# Mutating a minibinder against a family 3 carbonic anhydrase

The target was a family 3 carbonic anhydrase from Pseudomonadota, or possibly one domain of it.

Target sequence: MIYELDGIAPELAEDTWVAPDANLIGRVVLEAGASVWFGATLRGDNEEIRIGVGSNVQENSVFHTDMGYPLQVGRDCTIGHKAMLHGCTIGDGSLIGSGGDGAQWRADRAGVPESGPVR

Starting binder sequence: GNNFYISREDAERIVDFAVEDKELRRLFRDGSEESLREAFRFVRRKGVKVEAKSEKQRRRMRRIIGRHVMADIRLYHPALAAAQ

The two are predicted to dock like this:
Amino acid sequence: MIYELDGIAPELAEDTWVAPDANLIGRVVLEAGASVWFGATLRGDNEEIRIGVGSNVQENSVFHTDMGYPLQVGRDCTIGHKAMLHGCTIGDGSLIGSGGDGAQWRADRAGVPESGPVR
Amino acid sequence: GNNFYISREDAERIVDFAVEDKELRRLFRDGSEESLREAFRFVRRKGVKVEAKSEKQRRRMRRIIGRHVMADIRLYHPALAAAQ
Repeated sequence: MIYELDGIAPELAEDTWVAPDANLIGRVVLEAGASVWFGATLRGDNEEIRIGVGSNVQENSVFHTDMGYPLQVGRDCTIGHKAMLHGCTIGDGSLIGSGGDGAQWRADRAGVPESGPVR
Repeated sequence: GNNFYISREDAERIVDFAVEDKELRRLFRDGSEESLREAFRFVRRKGVKVEAKSEKQRRRMRRIIGRHVMADIRLYHPALAAAQ
């Protein structure tokens, strides 16, 4: 479901995908190839939420922002099931495991190699 | 609009199949258009239903779902992600 808030609607680039029961609200930008999976909620009511190129926001994740704290996910990231991100910056290529209890999270592991052996 | 459709249940089944089947996992890990086509022939034979109206949408579907399958495996089955 895509929701406008205060005259601002989510912006979806080409080749994006949003599951039918995922919710995008307000200032949300999905860059090319980004996807948001079942039950996830991205609420951009204060600052922008931006999901970088090819990034995968997995099931039941919850994203929110505060005034002065936009949420930026870099390219080729994976945000695991039930992650709760709040006004943070996630560096390119990050793998974020299942989030806990909603603590604000920073991507100290930005650039962790994801290029294992390719057959 | 520009979307394909897959149910939550079928999306989960694809991941489960890839966890259980080494060759299917290899195809998703490879990620080329040809490997993904073969992977989706496999999962469709297993009863997975996907709705896409054009070849362009089917290529998009395979890329998006394939990336999700491997993302899930890397996060929750790391030994399988690194395996041969």

All structures and binding effects described here were predicted by computer, and none was measured in a laboratory.

## F4P

Binder residue F4, in the N-terminal loop, lay against target W17 and hydrogen-bonded to it through the backbone. For binding to the target, F4P was predicted to be beneficial, and the mutant became the current lead.

Proline kept both interactions, while binder M61 gained contact with target W17 and binder I64 with target W37. Because proline restricts backbone rotation, it may have steadied the loop in a shape that fits the target.

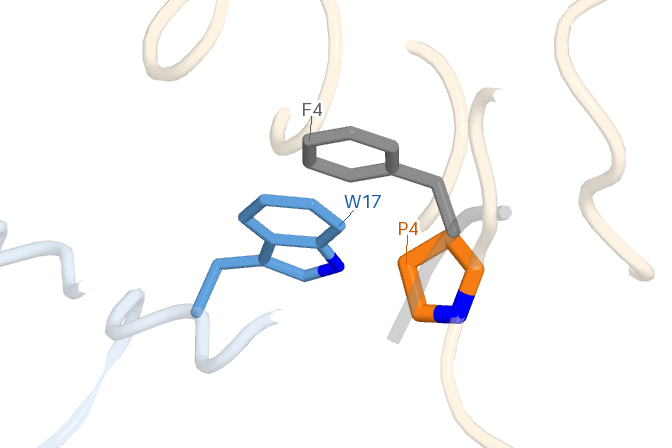
F4P beside target W17, with the old side chain in gray, the new one in orange and the target residue in blue. Only one of the repeated predictions is pictured each time, with dashes for its possible hydrogen bonds; the description keeps to bonds found in a majority of the models.

## L75F

On binder helix 4, L75 rested against target T78 and L95. The model suggested that L75F greatly hindered recognition of the target, so leucine stayed.

The ring reached further, adding target I79, G80, I96 and G97, but neighboring binder Y76 lost its hydrogen bond to the backbone of target H81 and its contact with S98. The extra bulk probably displaced Y76. A side chain can touch more of the target while spoiling a neighbor's fit.

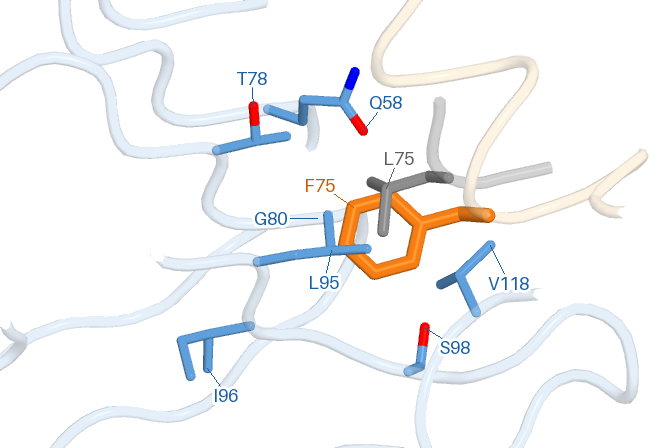
L75F with target residues including T78, G80, L95 and I96.

## L75I

The same leucine, beside target T78 and L95, was next changed to its isomer. With L75I, the binder likely ranked alongside the current lead, and the mutation was not kept.

Isoleucine touched the same residues, although binder Y76 again lost its bond to the target H81 backbone. That loss alone therefore seemed insufficient to explain the phenylalanine result, leaving size as the likelier problem.

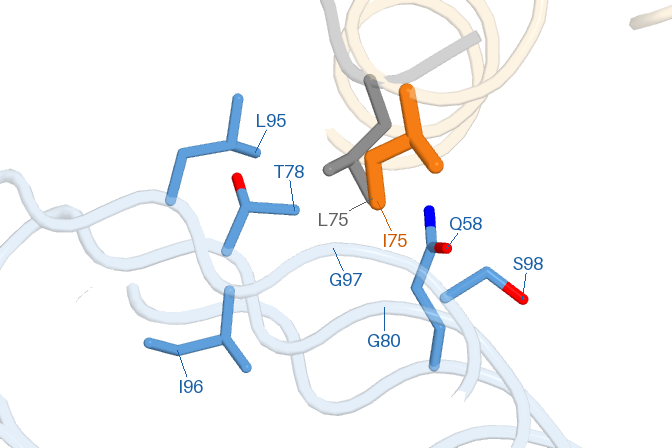
L75I with target residues including T78, L95 and S98.

## M61Q

M61, also on binder helix 4, leaned on target W17. M61Q was predicted to be very harmful to binding and was discarded.

Glutamine found no lasting contact, and binder I64 separated from target W37. Though similar to methionine in length, glutamine ends in a polar amide, which was probably a poor partner for this hydrophobic cluster.

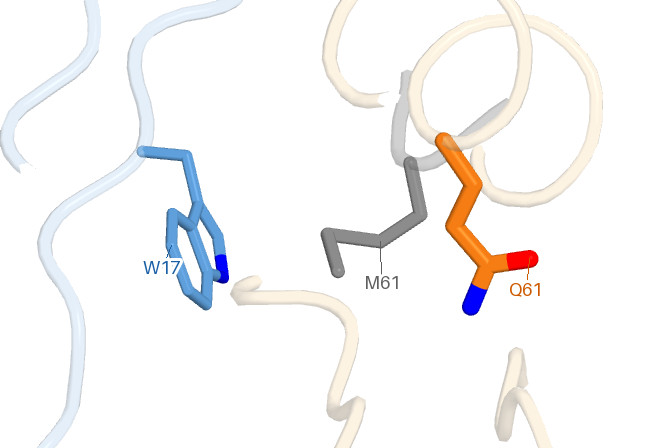
M61Q beside target W17.

## I6R and R8E

Binder loop residue I6 touched target W17, while R8 on helix 1 formed a salt bridge with target D21 and lay against F38. The model suggested that I6R with R8E severely hindered recognition, and neither was retained.

R6 had no stable partner, and E8, still on F38, put a negative charge near D21. Binder P4 lost its hydrogen bond to target W17, and binder Y5 left target P20. New salt bridges from binder R60 and R67 to target D15 and D76, respectively, did not compensate. Charge repulsion and a loosened loop were both plausible causes, which this mutant could not separate.

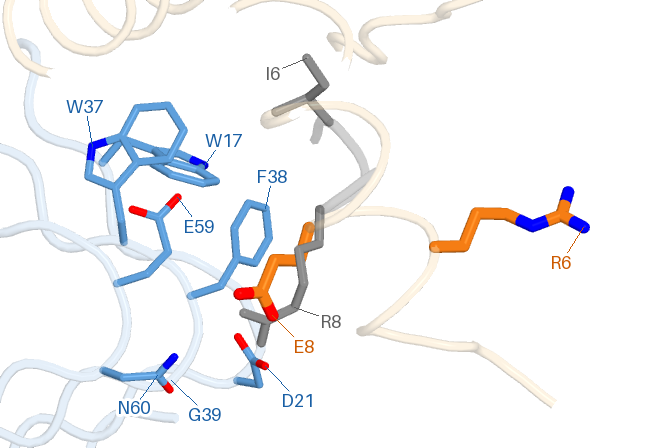
I6R and R8E with target residues including W17, D21 and F38.

## R60A and A83E

R60 on binder helix 4 touched target D15 and hydrogen-bonded to the T16 backbone, whereas A83, in the binder's C-terminal loop, had no persistent contact. With R60A and A83E, the binder likely ranked above the current lead, and both were carried forward.

A60 still touched D15, E83 stayed off the interface, and binder I64 gained contact with target T16. Removing a long, flexible side chain may have let the helix settle, but an indirect effect of E83 could not be excluded.

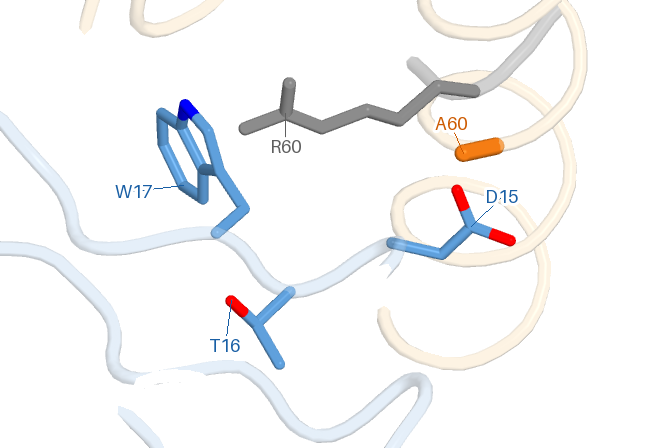
R60A with target D15, T16 and W17.

## N3Q

N3, in the binder's N-terminal loop, hydrogen-bonded to the backbone of target V18. For predicted binding, N3Q was inconsequential, so asparagine remained.

Glutamine preserved the bond and reached target W17, while binder P4 ceased to rest on that residue. The gain and loss may have canceled.

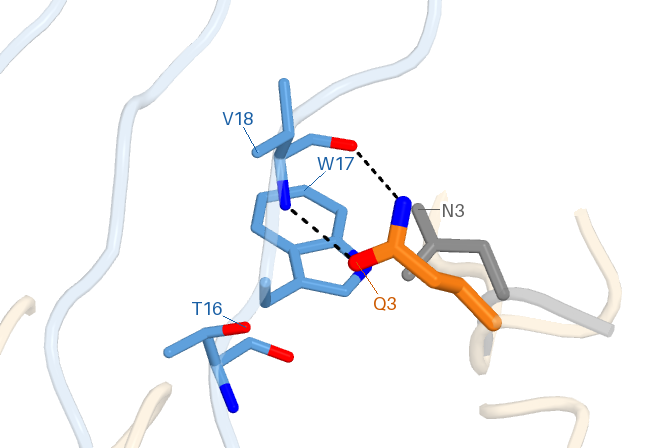
N3Q with target T16, W17 and V18.

## A60H and H68Q

On binder helix 4, A60 touched target D15, and H68 sat against target W37 and N56 while hydrogen-bonding to E59. The model suggested that A60H with H68Q strongly hindered recognition, and the pair was dropped.

H60 added a bond to the D15 backbone. Q68 touched target W37 and Q58 but made no bond to E59. Among other changes, binder A11, I64 and D72 lost their respective interactions with target F38, T16 and H81. Glutamine may have been unable to replace a ring that both packed and bonded, or added bulk at position 60 may have nudged the helix.

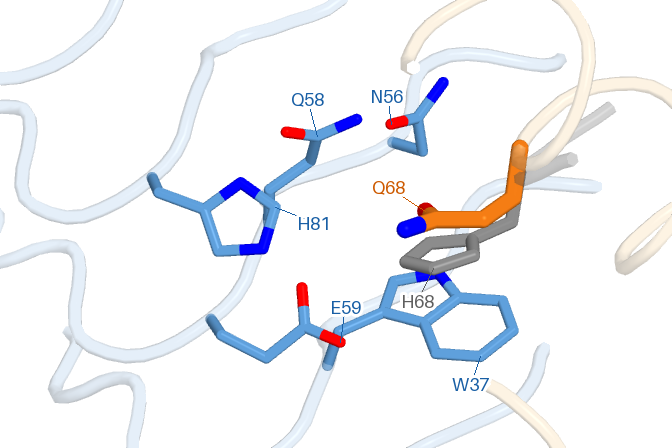
H68Q with target W37, N56, Q58, E59 and H81.

## I6L

Binder I6, the loop residue lying on target W17, was now mutated alone. With I6L, the binder likely ranked level with the current lead, which stayed unchanged.

Leucine spanned target W17 and W37. It preserved the hydrophobic character of the position, but the added contact brought no evident advantage.

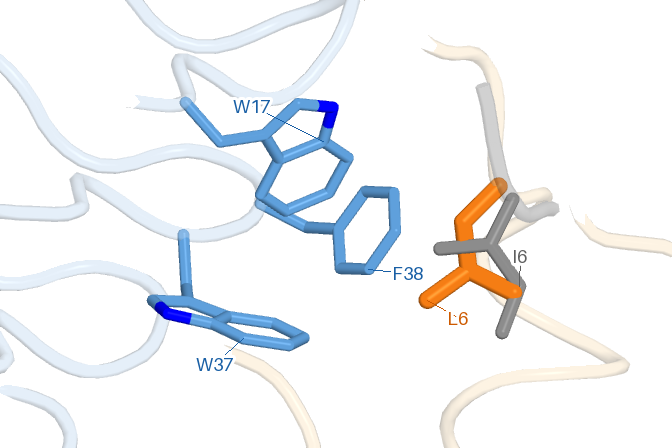
I6L with target W17, W37 and F38.

## Y5M and D72L

Binder loop residue Y5 rested on target P20, and D72 on helix 4 hydrogen-bonded to target Q58 and H81. Together, Y5M and D72L were computed to be harmful to binding and were set aside.

M5 still met P20, while L72 touched Q58 and H81 without bonding to them. Binder Y76 traded its bond to the H81 backbone for one to the side chain. Covering polar groups with leucine was a likely cost, although losing the tyrosine ring could also have mattered.

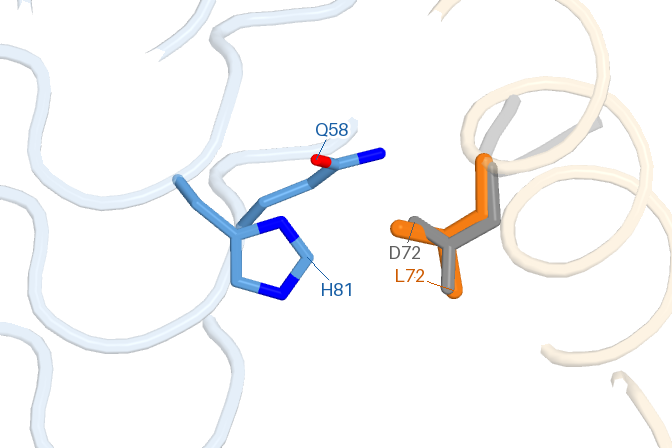
D72L with target Q58 and H81.

## I6L and Y76N

Binder I6 contacted target W17, while Y76 on helix 4 lay against target H81 and bonded to its backbone. The model suggested that I6L with Y76N did not appreciably affect recognition, and the pair was not adopted.

L6 again reached target W17 and W37. N76 only grazed H81, and binder D72 lost its bond to target Q58. Since I6L alone had been neutral, Y76 appeared less important than its contacts implied.

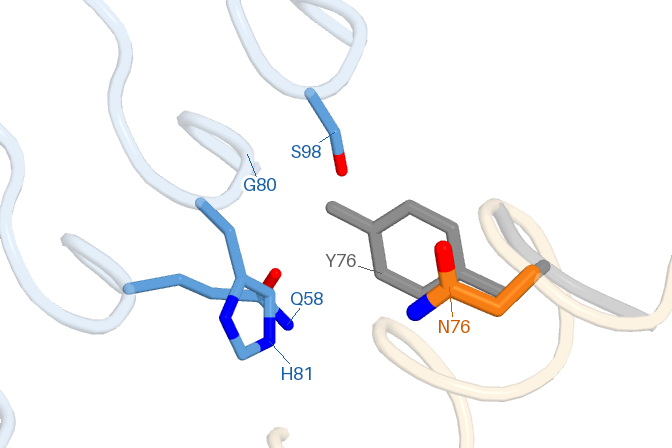
Y76N with target Q58, G80, H81 and S98.

## I6L and A71G

The mutation of binder I6, beside target W17, was next paired with one at A71, a helix 4 residue touching target T78. With I6L and A71G, the binder likely ranked above the current lead, and it took over that role.

L6 contacted target W17 and W37, while G71 merely brushed Q58 and T78. Binder H68 gained a backbone hydrogen bond to target Q58 but left N56, binder R67 met target G54, and binder D72 lost its bond to Q58.

I6L alone had been neutral in the same background, which pointed to A71G or to the combination. Glycine usually destabilizes a helix, but here removing a methyl group may have let Q58 approach the binder's backbone.

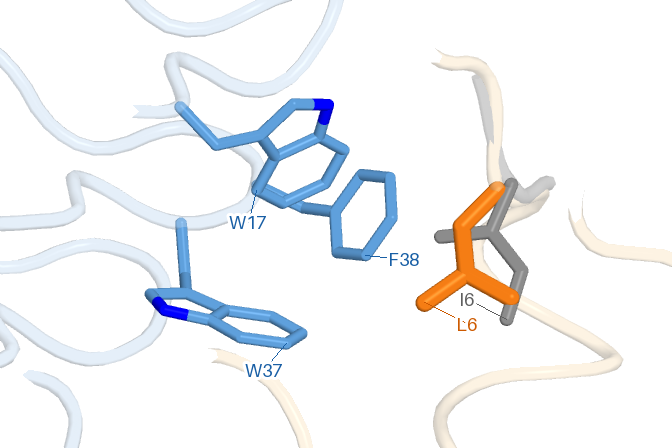
I6L beside target W17, W37 and F38.

## R8V and M61L

In the current lead, binder R8 on helix 1 touched target F38, and M61 on helix 4 touched target W17. R8V with M61L was predicted to be highly harmful to binding, and neither was kept.

The binder shifted on the target, neither new side chain held a contact, and binder P4 no longer lay against W17. Both replacements were hydrophobic, so lost reach or altered shape was the likelier cause, though their shares were unknown.

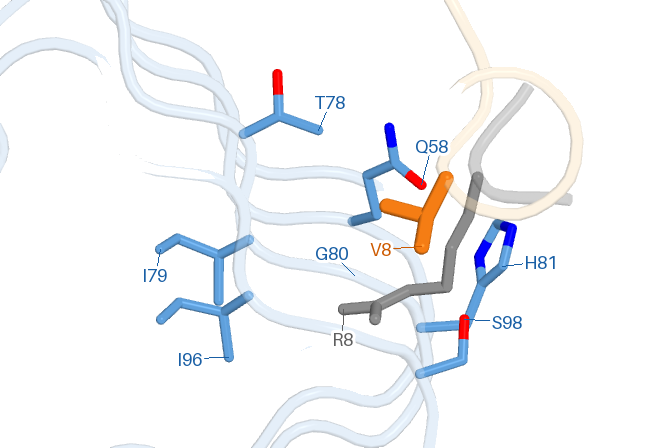
R8V, with the old binder laid onto the new pose, and target residues including Q58, T78, H81 and I96.

## R8K and A11V

R8 and A11, on binder helix 1, both rested against target F38. The model suggested that R8K with A11V hindered recognition, so the current lead stood.

Both new residues still met F38, and V11 also reached target W37. Binder D72 regained its bond to target Q58, but binder H68 lost its backbone bond there, and binder Y5 left target P20. Valine may have crowded the aromatic patch, or lysine may have been an imperfect substitute for arginine.

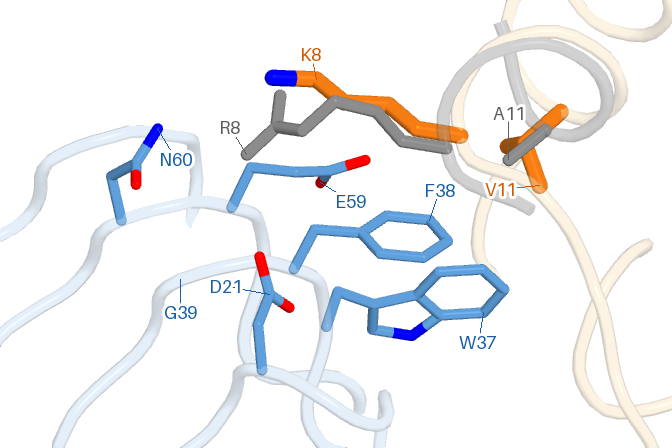
R8K and A11V with target residues including D21, W37 and F38.

## I65M

I65 on binder helix 4 made only glancing contact with target W37. With I65M, the binder likely ranked alongside the current lead, and isoleucine was retained.

Methionine settled against W37 and binder N3 met target W17, but binder L6 lost contact with W17. The packing around the tryptophans seemed to be rearranged without net gain.

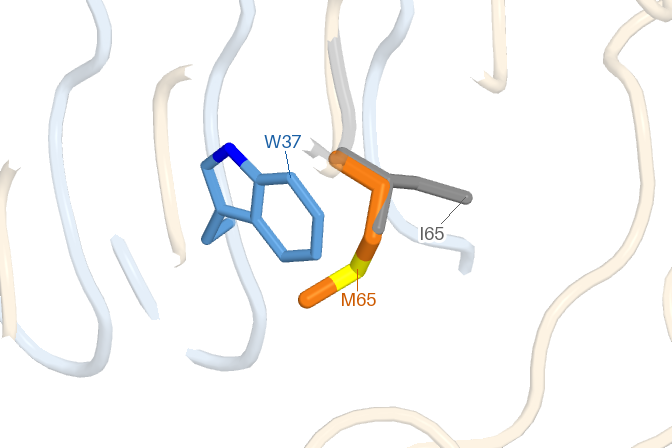
I65M beside target W37.

## E12P and P78A

Neither E12 on binder helix 1 nor P78 on binder helix 5 touched the target consistently. For binding, E12P with P78A was predicted to be harmful, and the mutant was rejected.

P12 remained off the interface, and A78 reached target P113. Binder D72 gained a bond to target Q58, while binder Y76 lost its hold on target H81. These contacts did not clearly explain the result. Proline lacks the backbone NH used in helical hydrogen bonds, so P12 may have distorted helix 1.

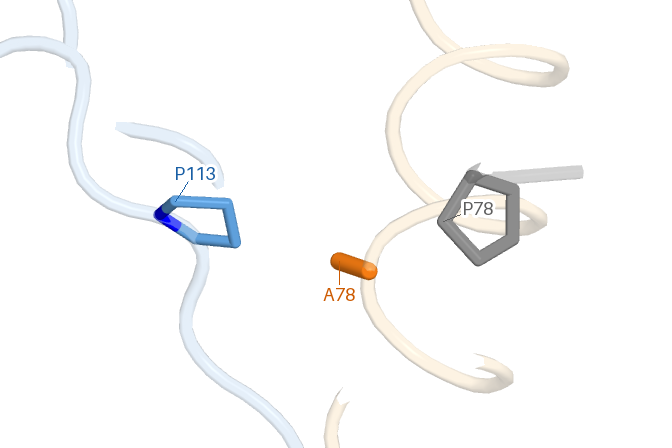
P78A beside target P113, with the old binder laid onto the new pose.

## P4V and L75E

Binder loop residue P4 lay against target W17 and bonded to it through the backbone, while L75 on helix 4 touched target L95 and I96. The model suggested that P4V with L75E hindered recognition, and neither was carried forward.

V4 touched W17 without the hydrogen bond. E75 turned toward target G80, H81 and S98, bonding to the side chain and backbone of H81. Binder Y5 left target P20, binder K56 lost a salt bridge to target D15, and binder Y76 lost its bond to the H81 backbone. A looser loop, the abandoned hydrophobic patch, or both may have outweighed the new bonds.

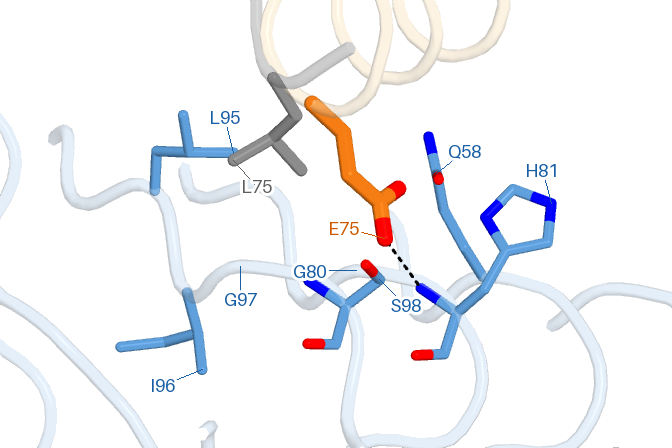
L75E with target residues including H81, L95, I96 and S98.

## The final design: F4P, I6L, R60A, A71G and A83E

The best design overall was the lead established by I6L and A71G. It was predicted to bind far better than the starting design, and its interface was modeled with confidence.

Final binder sequence: GNNPYLSREDAERIVDFAVEDKELRRLFRDGSEESLREAFRFVRRKGVKVEAKSEKQRRAMRRIIGRHVMGDIRLYHPALAAEQ

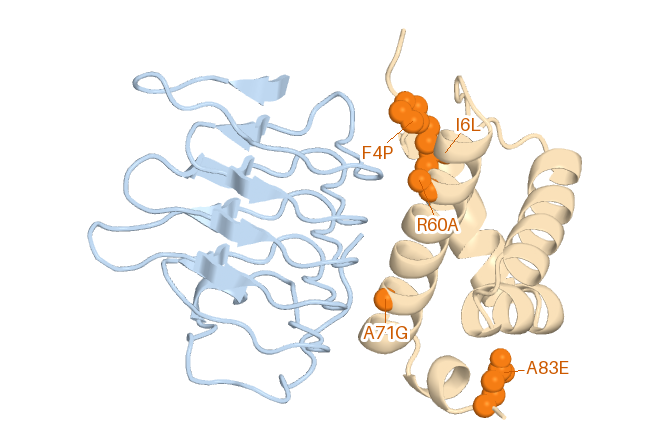
The whole final complex, with the target in pale blue, the binder in pale orange and the side chains that differ from the start as orange spheres.

## What the predictions favored

Around target W17, W37 and F38, the predictions favored well-fitted hydrophobic contacts: proline at binder position 4, leucine or isoleucine at 6, alanine at 11, methionine at 61 and isoleucine at 64. The long side chain of binder R8 also lay on F38. Position 61 had the clearest evidence against a polar replacement, whereas I64 was never varied.

Along helix 4, they favored hydrogen-bonding side chains opposite polar ones, with binder H68 facing target Q58 and E59 and binder D72 facing target H81. Binder K56 and R63 supplied positive charge near target E14 and D15. Position 75 suited a medium-sized aliphatic residue against target L95, while Y76 appeared replaceable. Small residues at 60 and 71 were favored, although each arrived with another mutation.

The predictions argued most directly against glutamine at 61 and phenylalanine at 75. Paired mutations also cautioned, less conclusively, against charge at 6, acid at 8 or 75, shorter branched residues at 8 and 61, replacing H68 or D72, and proline within helix 1. Additional contacts often brought no predicted gain, particularly when existing ones were lost in exchange.